Designing a minibinder for a bacterial Se/S carrier-like protein

The target is a bacterial putative Se/S carrier protein-like domain-containing protein.

Target sequence: MKTTTKECHSTGSYVAIFLSIHYVLKAEQLLKAGGIPLDVVPVPREISGDCGMAITFAPAQLAEVQSILGAADIAIARIFCKEAEGSYREIPWKEQ

Starting binder: DRVFRYAVRFLRLIKRNKKDLFYRRQFSSAFYILYVRRHGLQDASDKELDRIEEELREIAEEFMDQVEDMSEQEMREALERLLNQ

Every structure here, and the effect of every sequence change, comes from computed prediction rather than measurement.

1. Q: What does Gln26Trp+Ile33Trp do to the starting binder? Gln26 hydrogen-bonds to the backbone of target Val43 and touches Gly52, while Ile33 rests on target Ile21, Leu25 and Met53. A: Predicted affinity decreases sharply. Both tryptophans find additional partners, but binder Tyr32 loses target His22 and Leu25. Two large rings may keep the binder's second helix from seating properly.

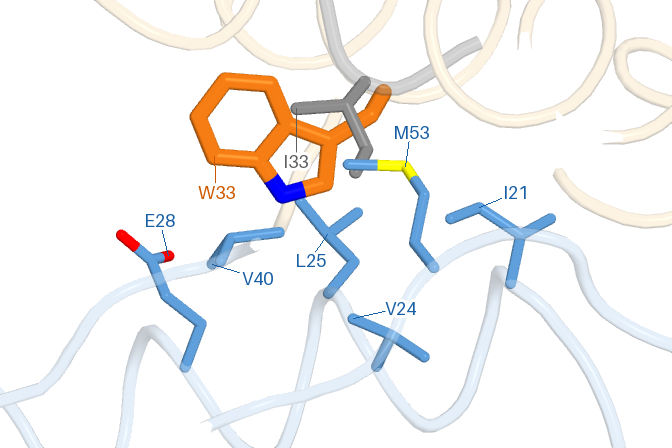
Ile33Trp near target Ile21, Leu25, Glu28 and Met53, with the old side chain gray, the new one orange and target residues blue. Here and below, any dashes link polar atoms that lie close in one sampled model; a bond that most other predictions lack is treated as absent in the text.

2. Q: How does Ser29Asp+Tyr32Phe fare on that helix? Ser29 touches target Ile21, Gly52 and Met53 and hydrogen-bonds to the Gly52 backbone, while Tyr32 covers target Ile21, His22 and Leu25. A: Predicted affinity increases, and this becomes the working design. Asp29 keeps Ile21 and the hydrogen bond, and Phe32 keeps all three partners. Binder Phe10 gains target Met53, and binder Gln26 bonds to Gly52. Dropping tyrosine's hydroxyl may suit this largely nonpolar patch, though neither replacement is tested alone.

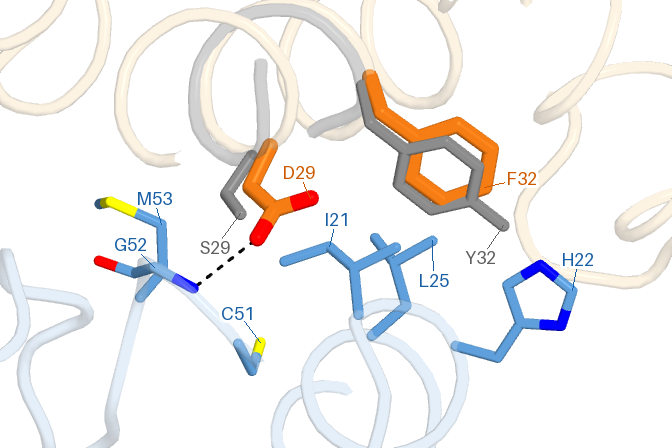
Ser29Asp+Tyr32Phe with target Ile21, His22, Leu25 and Gly52.

3. Q: What follows from Phe10Tyr+Phe22His? Phe10, in the first helix, lies against target Pro42 and Met53, and Phe22, in the second, against target Pro44 and Arg45. A: Predicted affinity decreases. Tyr10 retains only Pro42, and His22 only Arg45. More polar rings may fit less well here, but either could be responsible.

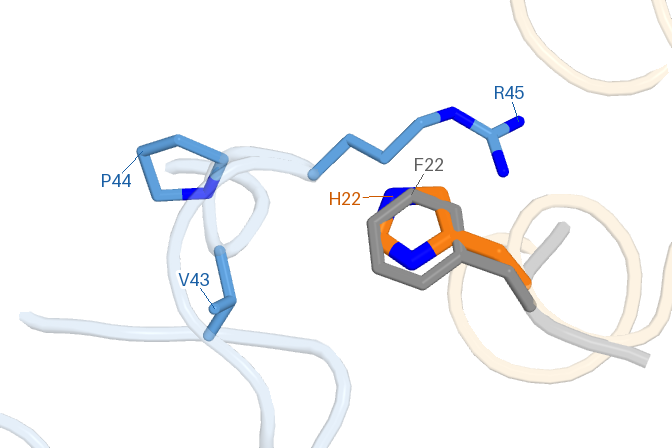
Phe22His beside target Val43, Pro44 and Arg45.

4. Q: What about Phe22Val+Phe32Met, replacing the rings that meet target Pro44 and Arg45, and target Ile21, His22 and Leu25, respectively? A: Predicted affinity holds about steady, so the working design stays. Val22 loses Pro44 and Met32 loses target His22. New contacts from binder Asp29 and Ala30 to target Met53 may compensate.

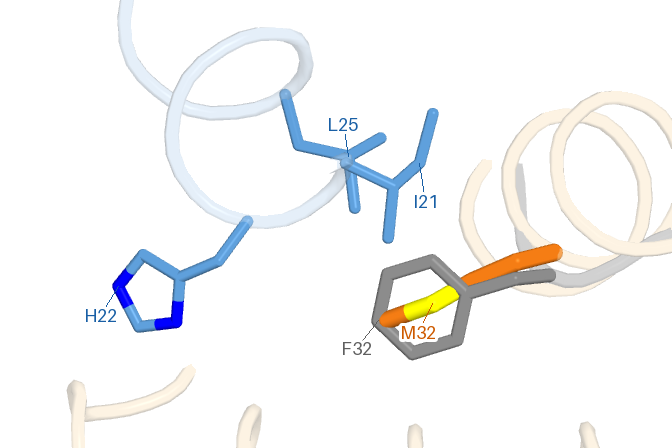
Phe32Met beside target Ile21, His22 and Leu25.

5. Q: How does Phe22Met+Phe32Gly affect those same loop and helix contacts? A: There is little change in predicted affinity. Met22 reaches target Val43 and Arg45, while Gly32 only grazes target Ile21. The contacts do not explain why losing so much packing costs so little.

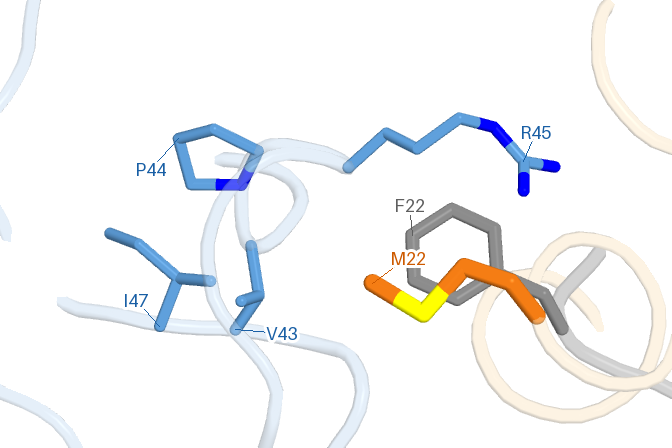
Phe22Met near target Val43, Pro44, Arg45 and Ile47.

6. Q: What does Phe22His do alone, where the old ring meets target Pro44 and Arg45? A: Predicted affinity stays about level. The histidine keeps Arg45 and trades Pro44 for a hydrogen bond to the target's Val43 backbone. This suggests that variant 3 suffers from Tyr10, or from the combination.

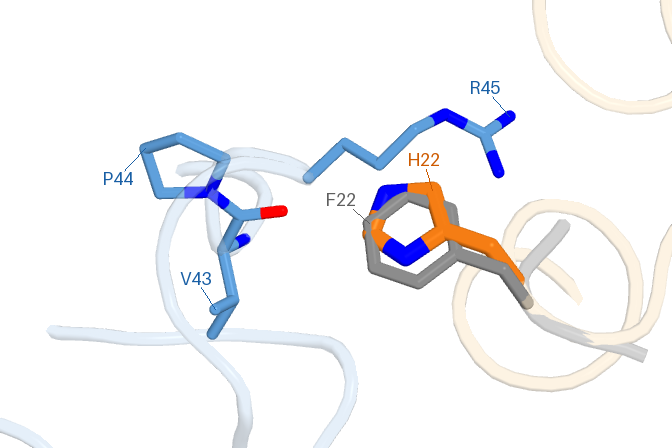
Phe22His with target Val43, Pro44 and Arg45.

7. Q: What happens with Asp20Gln+Gln42Ser in the binder's loops? Asp20 forms a salt bridge with target Arg45, and Gln42 leans on target Gln29. A: The result is a decrease in predicted affinity. Ser42 still touches Gln29 and adds a backbone hydrogen bond, but neutral Gln20 has no lasting partner. The lost charge pair is a plausible, unproven cause.

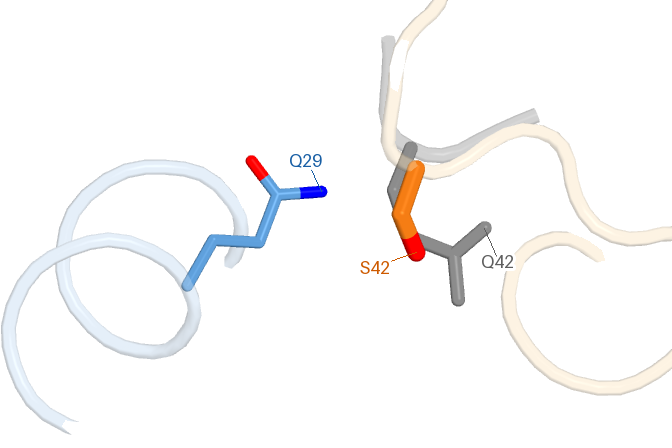
Gln42Ser beside target Gln29.

8. Q: How does Asp29Met compare, given that the aspartate touches target Ile21 and hydrogen-bonds to the backbone of target Gly52? A: Predicted affinity is essentially unchanged. Met29 lies against target Ile21, Cys51 and Gly52, so packing may substitute for the hydrogen bond. The salt bridge from binder Asp20 also disappears, which cautions against blaming variant 7 on that loss alone.

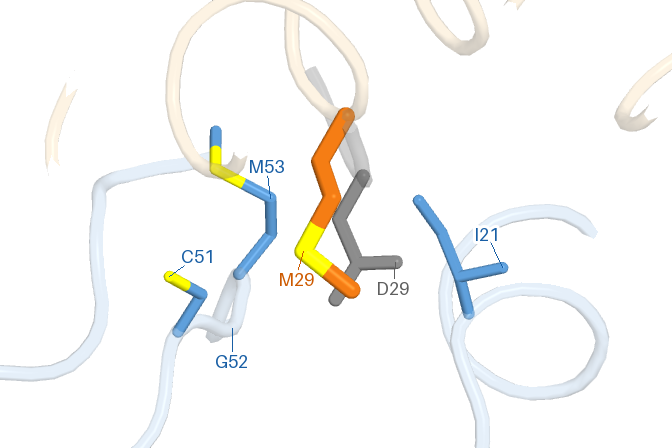
Asp29Met among target Ile21, Cys51, Gly52 and Met53.

9. Q: What comes of Asp43Gly+Glu53Arg? Asp43, in a loop, brushes target Gln29, while Glu53, in the third helix, touches target Ile21 and hydrogen-bonds to target His22. A: Predicted affinity hardly moves. Gly43 has no stable contact, and Arg53 keeps only Ile21. Both original polar contacts seem dispensable.

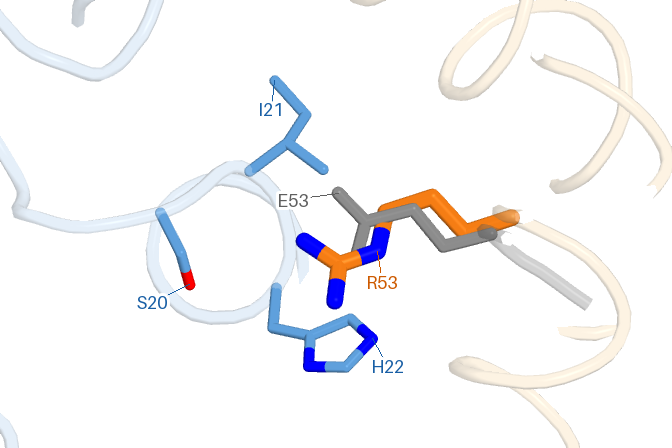
Glu53Arg near target Ser20, Ile21 and His22.

10. Q: What is the effect of Arg2Leu+Phe22Leu? Arg2 forms a salt bridge with target Asp39, and Phe22 meets target Pro44 and Arg45. A: The variant roughly matches the working design in predicted affinity. Leu2 still touches Asp39, and Leu22 keeps Arg45. A salt bridge so near the binder's end may add little, perhaps because water competes for both charges.

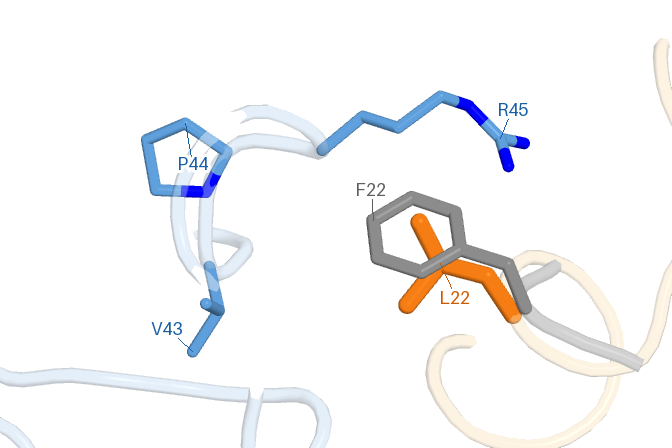
Phe22Leu beside target Val43, Pro44 and Arg45.

11. Q: How does Arg9Leu+Ile33Gln turn out? Arg9 only skims target Pro42, while Ile33 sits against target Ile21 and Met53. A: Predicted affinity decreases steeply. Leu9 makes no consistent contact, and Gln33 gives up both nonpolar partners for a hydrogen bond to target Glu28. A polar amide in this hydrophobic patch is the likelier culprit, although it is not isolated.

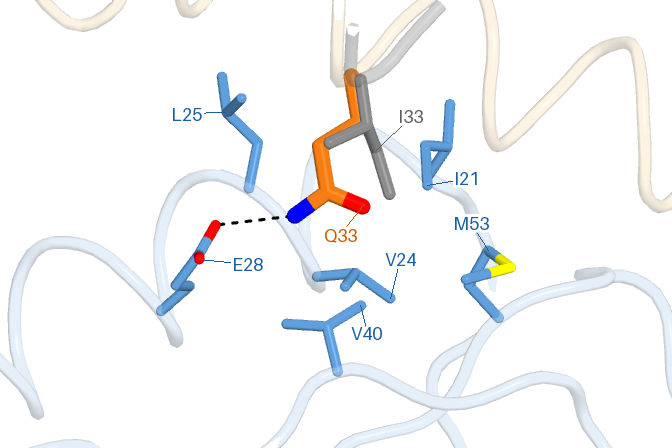
Ile33Gln among target Ile21, Leu25, Glu28 and Met53.

12. Q: What does Asp29Gly do where the aspartate meets target Ile21 and the Gly52 backbone? A: Predicted affinity decreases. Gly29 makes only faint contact with target Ile21, Cys51 and Met53. Since methionine is tolerated, the position probably needs a side chain to fill space or steady the helix, more than it needs a charge.

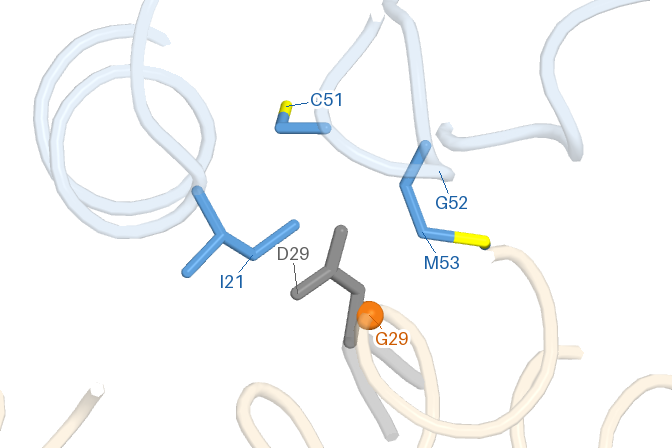
Asp29Gly near target Ile21, Cys51, Gly52 and Met53.

13. Q: What happens when Phe22His+Glu53Arg are combined, replacing one residue on target Pro44 and Arg45 and another on target Ile21 and His22? A: No clear shift in predicted affinity appears. The new histidine again bonds to the target's Val43 backbone, and Arg53 retains Ile21. Both positions seem permissive.

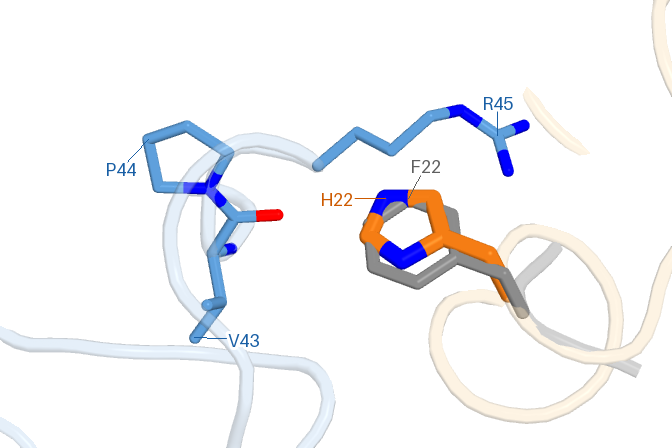
Phe22His near target Val43, Pro44 and Arg45.

14. Q: What about Gln26Asn+Ala30Met? Gln26 hydrogen-bonds to the backbones of target Val43 and Gly52, and Ala30 just reaches target Met53. A: Predicted affinity remains much the same. The shorter Asn26 keeps the Gly52 bond and touches target Pro42. Met30 presses against Met53 while binder Phe10 loses it, so gains and losses may cancel.

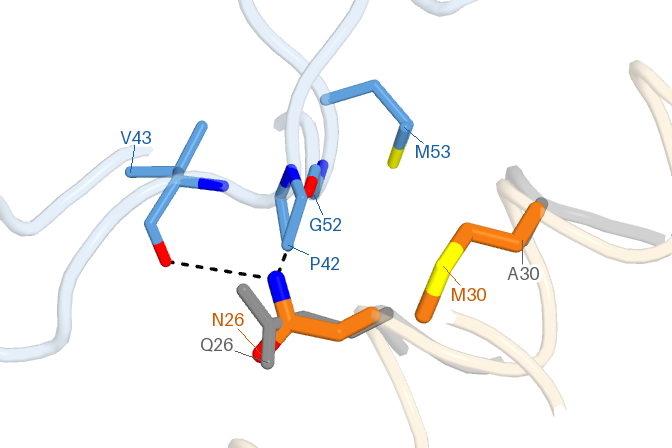
Gln26Asn+Ala30Met with target Pro42, Val43, Gly52 and Met53.

15. Q: How does Ile33Leu+Asp50Glu perform? Ile33 contacts target Ile21 and Met53, and Asp50, in the third helix, hydrogen-bonds to target His22. A: Predicted affinity increases, making this the working design. Leu33 keeps both partners and adds target Leu25, while Glu50 has no persistent contact in this variant. Leucine's shape may fill the hydrophobic patch better, though the credit cannot be divided.

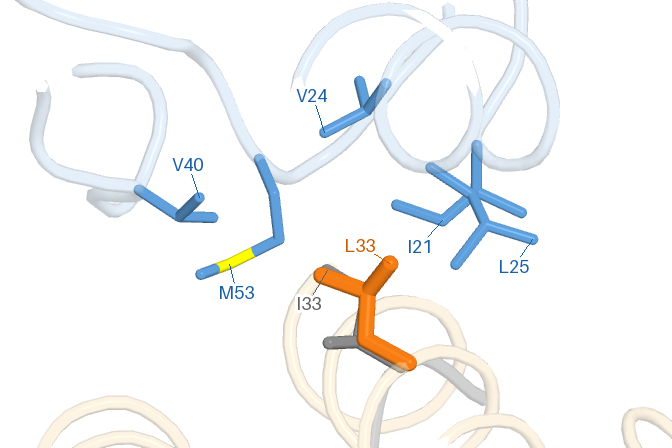
Ile33Leu among target Ile21, Leu25 and Met53.

16. Q: What does Gln26Val do, given glutamine's hydrogen bonds to the backbones of target Val43 and Gly52? A: An increase in predicted affinity follows, and the replacement is kept. Val26 nestles against target Pro42 and Gly52. Binder Phe22 gains target Val43, and binder Arg25 gains target Cys51 and Gly52. A compact nonpolar side chain probably lets the helix settle closer, outweighing the lost bonds.

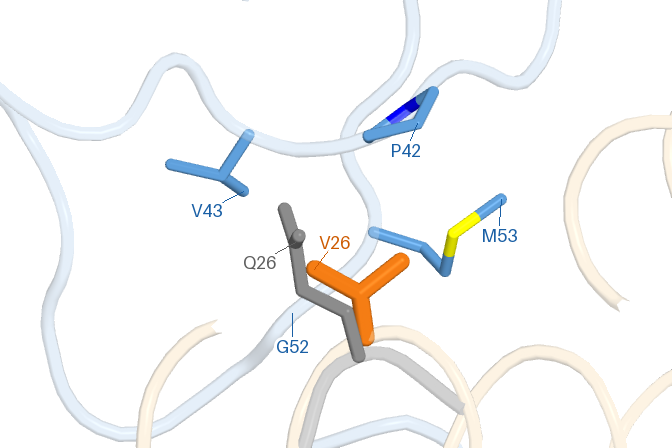
Gln26Val near target Pro42, Val43, Gly52 and Met53.

The best design overall carries Gln26Val+Ser29Asp+Tyr32Phe+Ile33Leu+Asp50Glu. Its interface is confidently modelled, and its predicted affinity is far above that of the starting binder.

Final binder: DRVFRYAVRFLRLIKRNKKDLFYRRVFSDAFFLLYVRRHGLQDASDKELERIEEELREIAEEFMDQVEDMSEQEMREALERLLNQ

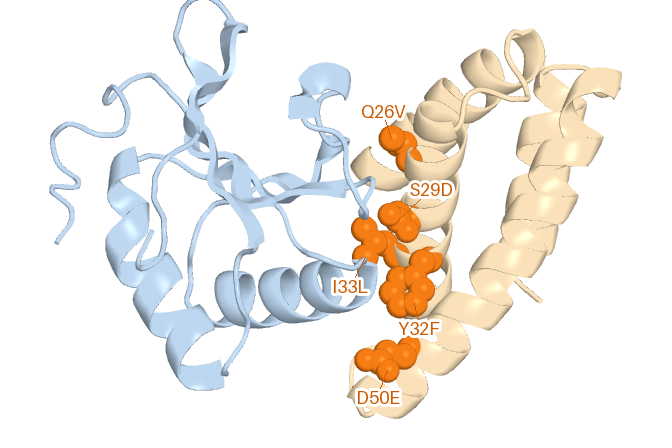
The whole final complex, with the target pale blue, the binder pale orange and side chains that differ from the start as orange spheres.

The predictions favor an interface carried by the binder's second helix. Position 33 suits a medium-sized hydrophobic residue such as leucine against target Ile21, Leu25 and Met53. Position 26 suits a small nonpolar one such as valine against target Pro42 and Gly52. Position 29 needs a side chain, aspartate or methionine, beside target Ile21 and Gly52. Phe10 on target Pro42 and Asp20 by target Arg45 seem worth keeping, while positions 2, 22, 32, 43 and 53 tolerate the changes tried.

The predictions argue against glycine at 29 and, on evidence from paired replacements, against glutamine at 33, tryptophans at 26 and 33, and tyrosine at 10. Snug nonpolar fit appears to matter more to this target than extra bulk or hydrogen bonds.